A phenylalanine sits on a β-strand of our target, a nuclear transport factor 2 family protein from Alphaproteobacteria. Its aromatic ring shares the sheet with small side chains such as valine, alanine and threonine, and charged residues lie around them. Our binder, a 114-residue nanobody, is modelled against this surface.

Target sequence: MDAEAVFRIEHACARLIRHYANLNDAGRWEDVADLYTEDAIFCRPSAPDEEIHGRAAILSSFLARPGRMTCHLVTNIVVDVASDREAAAFSRIVLYQADPAPDGPVARHTLAQPLIGTFTDRLVLLKAGWRFSERRGSLTIR

Starting nanobody: QVQLVESGGGLVQAEGSLRLSCLVSGDFSRIAIEGWYRQAPGKQREFVARIEPYGFIFYADSVRGRFTISKDNSKKTLYLQMGSLQPEDTAVYYCRLTSFRSYWGQGTQVTVSS

Predicted complex (target, then binder):
Amino acid sequence: MDAEAVFRIEHACARLIRHYANLNDAGRWEDVADLYTEDAIFCRPSAPDEEIHGRAAILSSFLARPGRMTCHLVTNIVVDVASDREAAAFSRIVLYQADPAPDGPVARHTLAQPLIGTFTDRLVLLKAGWRFSERRGSLTIR
Amino acid sequence: QVQLVESGGGLVQAEGSLRLSCLVSGDFSRIAIEGWYRQAPGKQREFVARIEPYGFIFYADSVRGRFTISKDNSKKTLYLQMGSLQPEDTAVYYCRLTSFRSYWGQGTQVTVSS
């Protein structure tokens, strides 16, 4: 595989990872679930031993979340390209959470420390674009 | 193609120790999770320990402080050092590699007698 193709795949996979975080923070749960393959596996960072199998179950897990304001900052993205259709990725997540403000869209800052975690991902290229076949979360600092 | 071969199981007295080995062959992404699972008779397979990319290590609560996972990249071998073994640790132990696919070994029996 030539270097240009590798660069394009790395960029597409990194973009997907960043896009996921923005959709997640916007509470667009169906759009987040749509970034998974139909038979994908998701492990929540807070429960990394529990595999959630399938896009429908993953969506249900998102819909069950308590209503919180979140900001996921994604960094340290590394993508290993296996082929023109398969990649693996690692990323670091810094998560700030707050309760929704009663009087507007801007949440009040809390004194709680941010959560620091990781995602270890498997990605595949489908007709509709790159998708997560696995997304395994883990917490590092809480 | 990735293949996993476990060894080191056997019969051991309670409070004893065993070291399991998993030889990993084939090509896989260095962004991979390597770990150990176990299945006791009549129970579901359960997580024991794993190494995530860049060396982060996690243990099930039931084995924390008694088991140590490690790997030797030069030997392409994943290890599980099991100490203070109890009869409840009796199970078939499987190594697992999660890369582009999840690969499993065939398992090795560990039996802890009282």

Every structure here is a computed model, and every effect on binding is predicted from those models rather than measured. Numbering runs sequentially along each chain, with no antibody scheme.

That phenylalanine is the target's Phe90, and the starting binder meets it with Ile31 from CDR1 and Pro53 and Tyr54 from CDR2. The third binding loop, CDR3, reaches the target's Ala82, Arg122 and Arg136. Each candidate below is made from the best design so far, which we call the template.

## Candidate 1: position 98

With Thr98 to Ile in CDR3, predicted engagement of the target intensifies.

Both side chains rest against the target's Arg136. Isoleucine replaces a hydroxyl with extra hydrocarbon, which may better suit the nonpolar stem of that arginine. Elsewhere, the binder's Arg30 gives up its salt bridge to the target's Asp80. Ile98 joins the template.

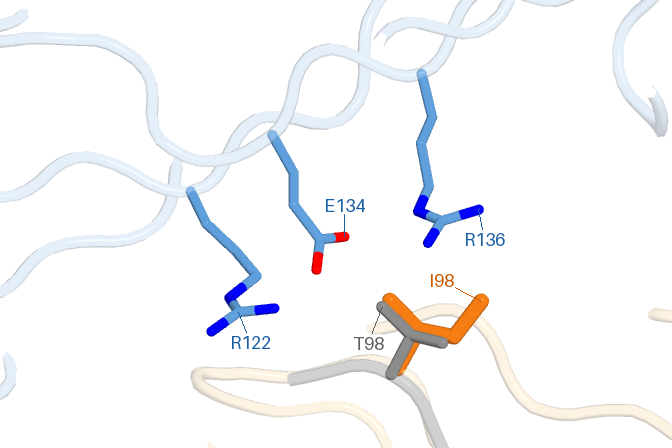
Thr98 to Ile, with the old side chain in gray, the new one in orange and the target's Arg122, Glu134 and Arg136 in blue. Dashes in these pictures mark polar contacts in a single prediction; the text follows the consensus of the predictions, so the two can differ.

## Candidate 2: positions 30, 31 and 56

With Arg30 to Ser, Ile31 to Val and Phe56 to Ile in place, predicted binding stays about level.

In CDR1, Ser30 keeps the backbone hydrogen bond to the target's Asp80 and also bonds to it through its side chain. Val31 still covers the target's Val78, Ala88, Ala89 and Phe90, but falls short of Val79 and Asp80. In CDR2, Ile56 only grazes the target's Arg92 and Thr140, where the phenylalanine makes firm contact. Gains and losses may cancel, and the template stays as it is.

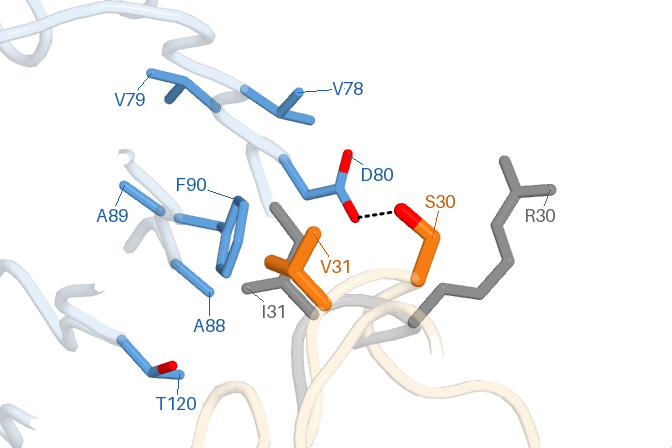
Ile31 to Val and Arg30 to Ser beside target residues including Val78, Asp80, Ala88 and Phe90.

## Candidate 3: position 29

Ser29 to Ile is predicted to make the nanobody a looser binder than the template.

This CDR1 serine nestles against the target's Asp80 and hydrogen-bonds to it. Isoleucine has no hydroxyl to offer and finds no lasting contact. The binder's Arg30 regains its salt bridge to Asp80, while Ile31 slips off the target's Val79. A small hydrogen-bond donor seems the better neighbor for the carboxylate, and Ser29 stays.

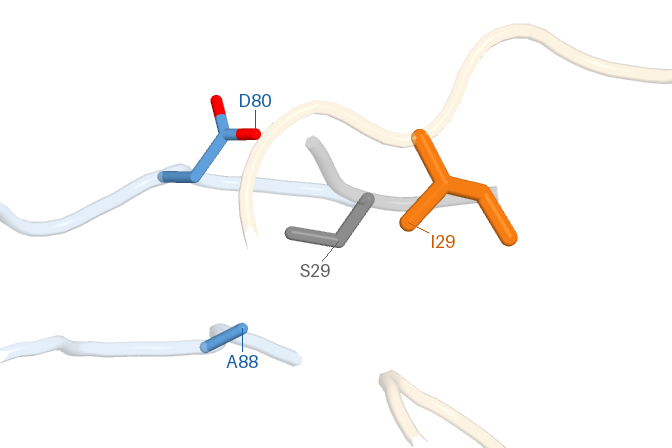
Ser29 to Ile, with the target's Asp80 and Ala88.

## Candidate 4: position 53

Next is the Pro53 to Thr variant, whose computed binding is roughly on par with the template's.

The CDR2 proline touches the target's Phe90 and Thr120, whereas threonine keeps only Phe90. This suggests that the Thr120 contact matters little from this position. The template retains proline.

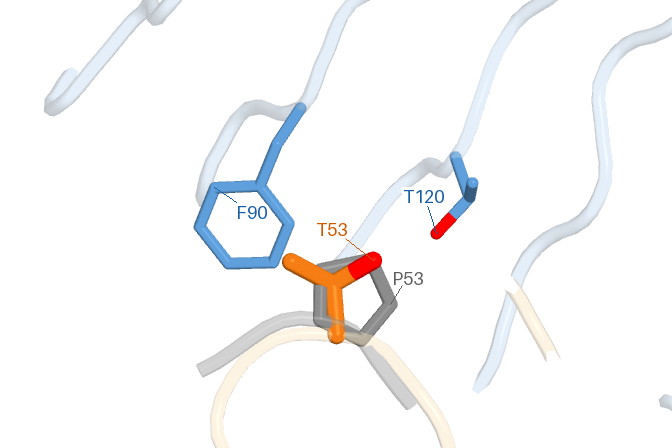
Pro53 to Thr, with the target's Phe90 and Thr120.

## Candidate 5: positions 32, 56 and 58

Following Ala32 to Tyr, Phe56 to Glu and Phe58 to Lys, the modelled complex shows improved binding.

In CDR2, Phe56 simply lies against the target's Arg92 and Thr140. Glu56 forms a salt bridge with the arginine and a hydrogen bond with the threonine, while still leaning on the latter. Phe58 hardly reaches the target's Ser138 and Leu139, but Lys58 donates a hydrogen bond to the Leu139 backbone. In CDR1, position 32 has no stable target contact before or after, and Ile33 loses touch with the target's Arg136.

Polar partners plausibly suit this polar stretch of sheet better than aromatic rings do, although no single substitution can take the credit. All three enter the template.

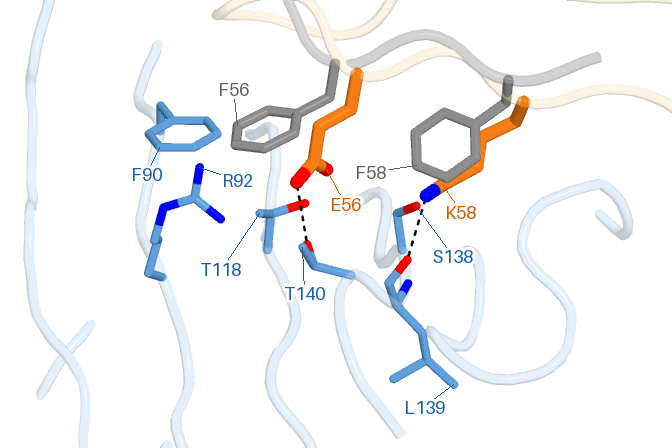
Phe56 to Glu and Phe58 to Lys near target residues including Arg92, Ser138, Leu139 and Thr140.

## Candidate 6: positions 33, 58 and 98

For the variant combining Ile33 to Leu, Lys58 to Trp and Ile98 to Leu, predicted engagement wanes sharply.

In the template, Ile33 meets the target's Thr120, Lys58 its Leu139 backbone and Ile98 its Arg136. The variant cannot be placed reliably on the target, so there are no new contacts to interpret. Altered branching or the bulky tryptophan could be responsible. None of the three is kept.

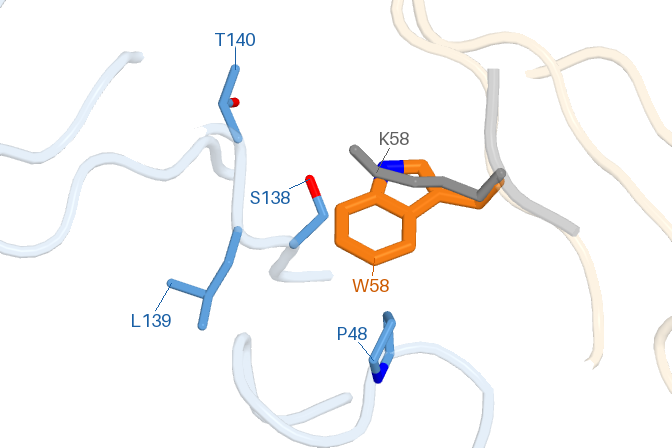
Lys58 to Trp, with the target's Pro48, Ser138, Leu139 and Thr140.

## Candidate 7: position 100

With Phe100 to Leu in place, predicted binding rises.

The CDR3 phenylalanine spreads over the target's Ala82, Ala87 and Ala88. Leucine touches only Ala82 of these, and preserves the backbone hydrogen bond to the target's Arg122. The binder's Ile31 also loses the target's Val79. The contacts alone do not explain the gain, though a smaller hydrophobic side chain may sit more comfortably here. Leu100 is carried forward.

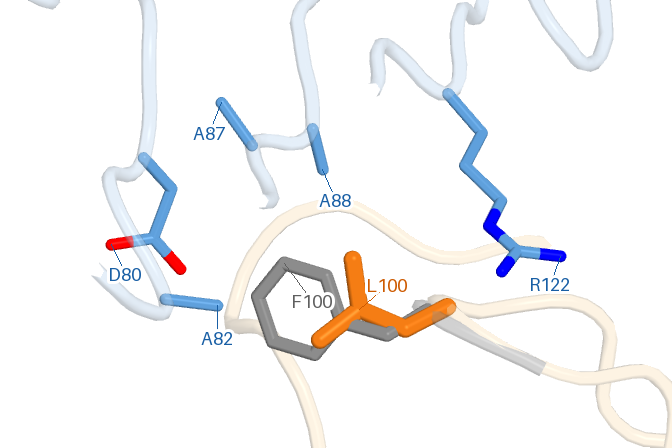
Phe100 to Leu, with the target's Asp80, Ala82, Ala87, Ala88 and Arg122.

## Candidate 8: position 100 again

Leu100 to Ala is expected to make a far looser binder than the template.

The backbone hydrogen bond to the target's Arg122 survives, but alanine no longer reaches Ala82. Over in CDR2, Glu56 also loses its salt bridge to the target's Arg92. Position 100 appears to need enough side chain to meet the surface, with leucine a better size than either alanine or phenylalanine. Leu100 stays.

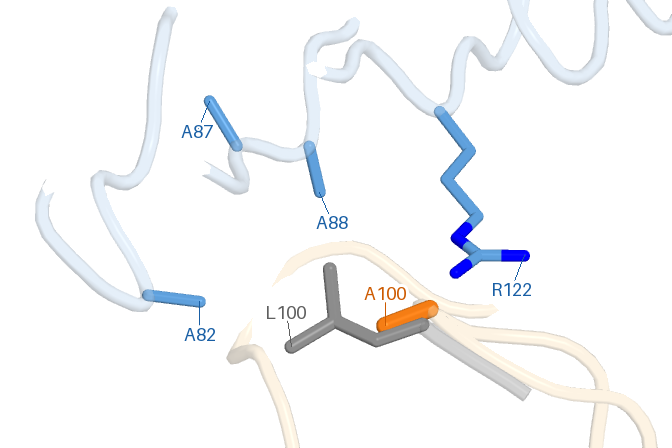
Leu100 to Ala, with the target's Ala82, Ala87, Ala88 and Arg122.

## Candidate 9: positions 29, 54 and 101

This variant carries Ser29 to Thr, Tyr54 to Asp and Arg101 to Asn, and its computed binding is much weaker than the template's.

Before the change, Ser29 hydrogen-bonds to the target's Asp80, Tyr54 lies on its Phe90 and Arg101 forms a salt bridge with its Glu86. Afterward, no trustworthy arrangement of the complex emerges. Putting a carboxylate beside an aromatic ring and removing a paired charge could both hurt, but their effects cannot be separated here. The template is unchanged.

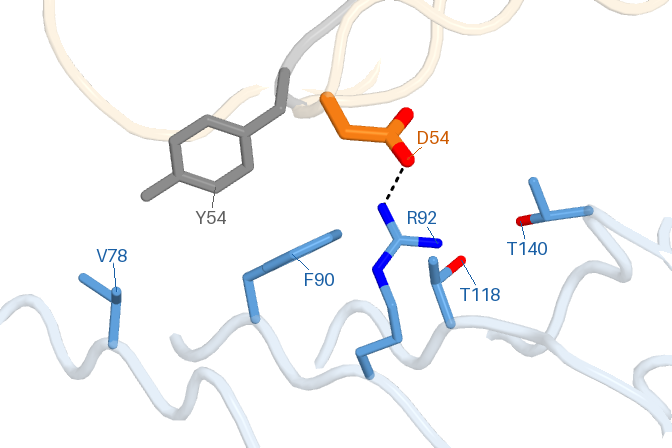
Tyr54 to Asp among target residues including Val78, Phe90 and Arg92.

## Candidate 10: positions 50, 52 and 100

Following Arg50 to Met, Glu52 to Asn and Leu100 to Glu, predicted binding is severely impaired.

The template's Arg50 touches the target's Pro48 and pairs with its Asp49, while Glu52 hydrogen-bonds to the target's Ser138 and Leu100 covers its Ala82. The variant's position on the target is uncertain. Methionine cannot form the salt bridge, and glutamate is probably a poor match for an alanine patch, so either might contribute. All three substitutions are dropped.

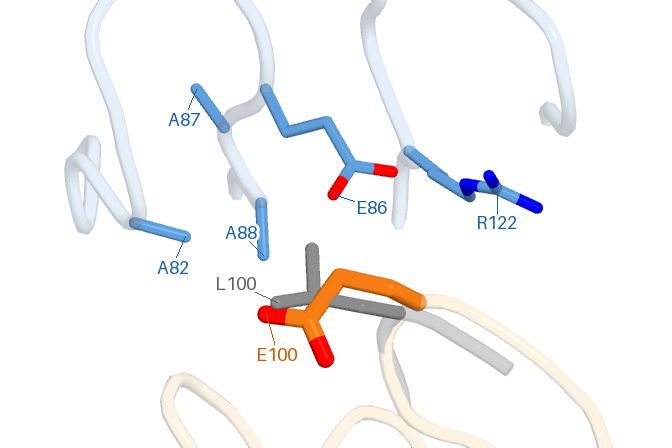
Leu100 to Glu, with the variant laid onto the template's pose near the target's Ala82, Glu86 and Arg122.

## Candidate 11: position 52

Predicted engagement by the Glu52 to Ile variant persists essentially unchanged.

This CDR2 position trades a hydrogen bond to the target's Ser138 for packing against its Thr118. The binder's Ile31 regains the target's Val79, while Arg50 leaves the target's Pro48 and Glu56 loses its salt bridge to the target's Arg92. Evidently those contacts can go without a net penalty, at least when others appear. The template keeps Glu52.

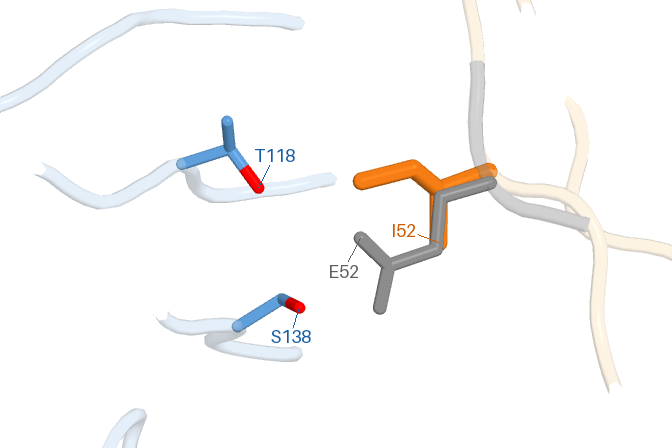
Glu52 to Ile, with the target's Thr118 and Ser138.

## Candidate 12: positions 33, 56 and 100

With Ile33 to Val, Glu56 to Pro and Leu100 to Ile in place, predicted binding falls steeply.

Val33 still meets the target's Thr120. Ile100 keeps leucine's contacts and adds the target's Glu86, Ala87 and Ala88. Pro56, however, loses the hold on the target's Arg92 and Thr140, and its ring may constrain CDR2. That is the most visible loss, though the other two substitutions cannot be cleared. None is adopted.

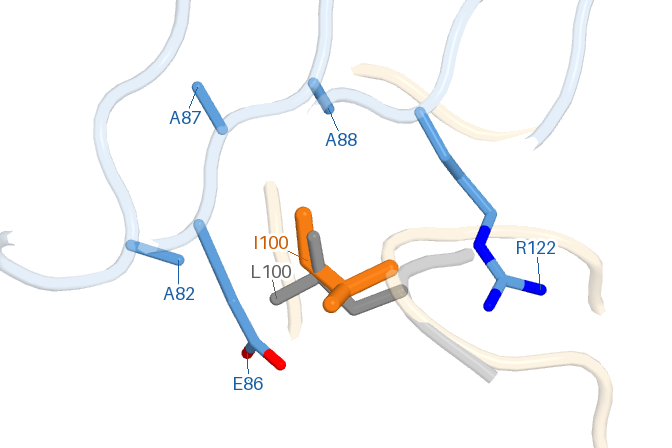
Leu100 to Ile, with the target's Ala82, Glu86, Ala87, Ala88 and Arg122.

## Candidate 13: position 58

Lys58 to Pro is predicted to loosen the nanobody's grip.

Proline cannot donate the hydrogen bond that lysine makes to the target's Leu139 backbone, and it merely brushes the neighboring Ser138. Other contacts shift, including a new hydrogen bond from the binder's Glu52 to the target's Thr118, but they apparently do not compensate. The missing donor, a stiffer backbone or both may be the cause. Lys58 remains.

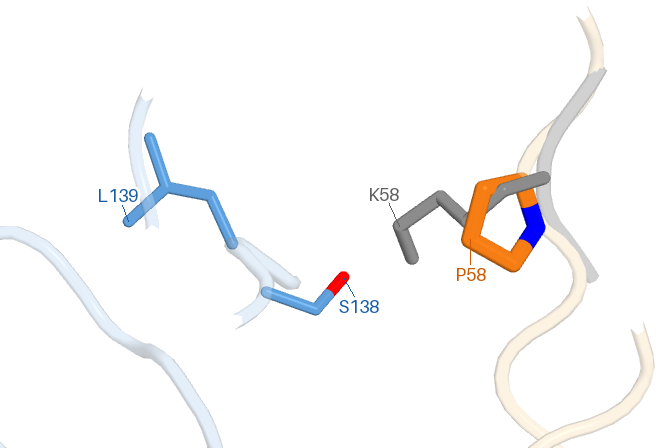
Lys58 to Pro, with the target's Ser138 and Leu139.

## Candidate 14: position 101

Here the substitution is Arg101 to Ile, and computed binding is far weaker than the template's.

The CDR3 arginine pairs with the target's Glu86 while sitting near the positive charge of its Arg122. Isoleucine removes both attraction and repulsion, and only skims Arg122. The binder's Arg50 also lifts off the target's Pro48. The salt bridge seems worth much more than the repulsion costs, and Arg101 stays.

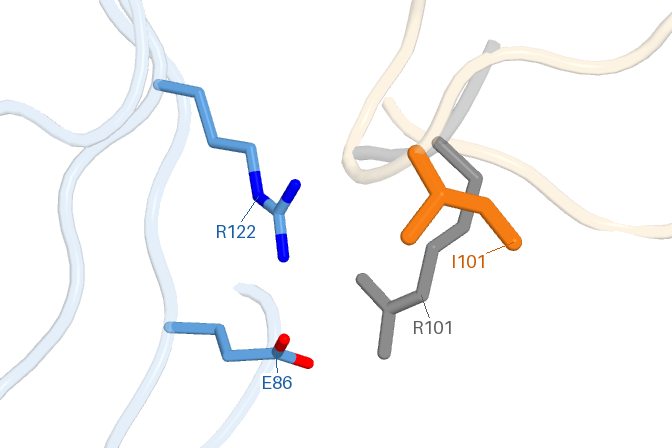
Arg101 to Ile, with the target's Glu86 and Arg122.

## Candidate 15: positions 54, 98 and 100

Following Tyr54 to Gln, Ile98 to Tyr and Leu100 to Arg, the complex is predicted to bind much more poorly.

The template's residues rest on the target's Phe90, Arg136 and Ala82, respectively. The variant has no dependable binding geometry, so any explanation is tentative. It removes an aromatic partner for Phe90, adds bulk beside Arg136 and brings another positive charge toward the target's Arg122. The template stands.

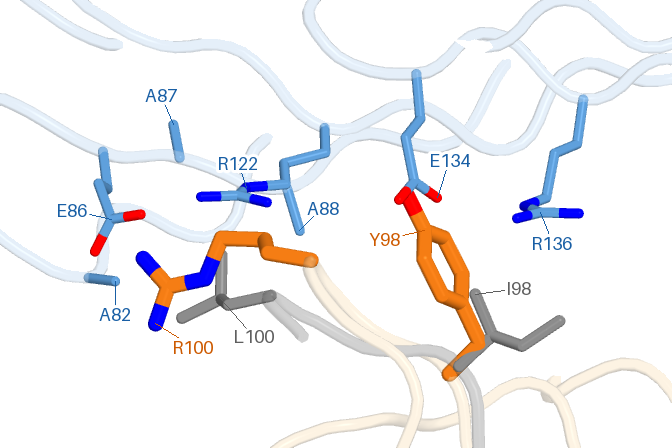
Leu100 to Arg and Ile98 to Tyr, with the variant laid onto the template's pose near the target's Ala82, Arg122, Glu134 and Arg136.

## Candidate 16: position 96

With Arg96 to Leu, predicted engagement of the target wanes dramatically.

This CDR3 arginine forms a salt bridge with the target's Glu51, despite lying close to its Arg136. Leucine makes no consistent contact. The binder's Ser102 gains a hydrogen bond to the target's Arg122 and Arg101 moves away from that like charge, while Arg50 loses the target's Pro48. As at position 101, the charge pair appears to outweigh nearby repulsion. Arg96 is retained.

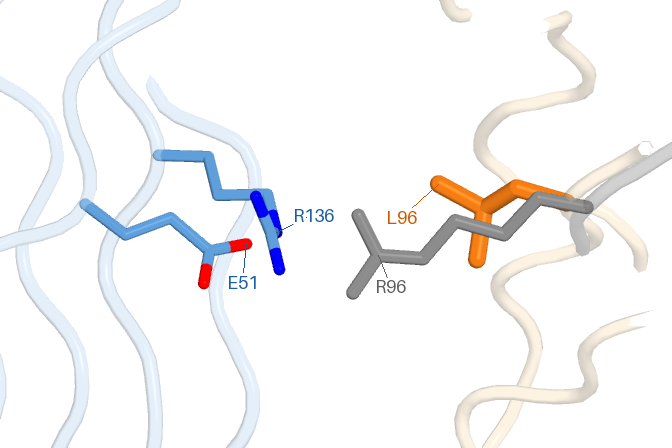
Arg96 to Leu, with the target's Glu51 and Arg136.

## What this target wants

The best design overall is candidate 7, which carries Ala32 to Tyr, Phe56 to Glu, Phe58 to Lys, Thr98 to Ile and Phe100 to Leu. It is predicted to bind far better than the starting nanobody, and its interface is modelled with confidence.

Final nanobody: QVQLVESGGGLVQAEGSLRLSCLVSGDFSRIYIEGWYRQAPGKQREFVARIEPYGEIKYADSVRGRFTISKDNSKKTLYLQMGSLQPEDTAVYYCRLISLRSYWGQGTQVTVSS

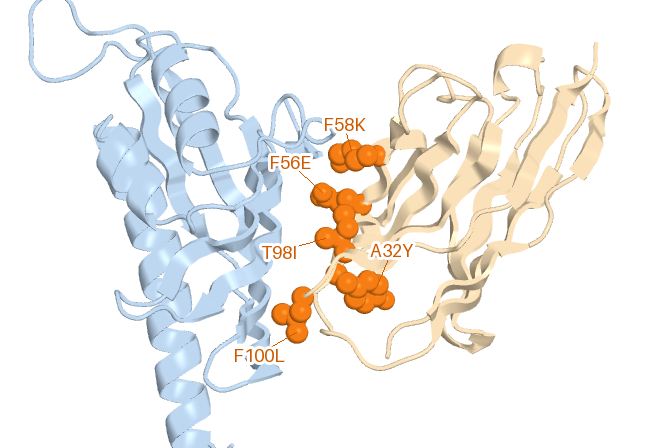
The final complex, with the target in pale blue, the binder in pale orange and the side chains that differ from the start as orange spheres.

The predictions favor a binder that covers the sheet with nonpolar side chains. Its Ile31, Pro53 and Tyr54 gather around the target's Phe90, and its Ile33 meets the target's Thr120. In CDR3, isoleucine is preferred to threonine at 98, against the target's Arg136, and leucine to phenylalanine or alanine at 100, against the target's Ala82.

Around that packing, they favor matched polar partners. The clearest are the binder's Arg96 and Arg101, which pair with the target's Glu51 and Glu86. Hydrogen-bond donors follow, with Ser29 for the target's Asp80 and Lys58 for its Leu139 backbone. Glu56 facing the target's Arg92 and Thr140, and Arg50 facing its Asp49, fit the same picture, though neither is changed alone. There is some freedom at binder positions 52 and 53, which tolerate isoleucine and threonine, respectively.

The predictions argue against swapping the residues at 29, 58, 96 or 101 for nonpolar ones, and against shrinking Leu100 to alanine. On the less direct evidence of combined substitutions, they also discourage a charge at 100, a proline at 56 and the loss of the aromatic ring at 54.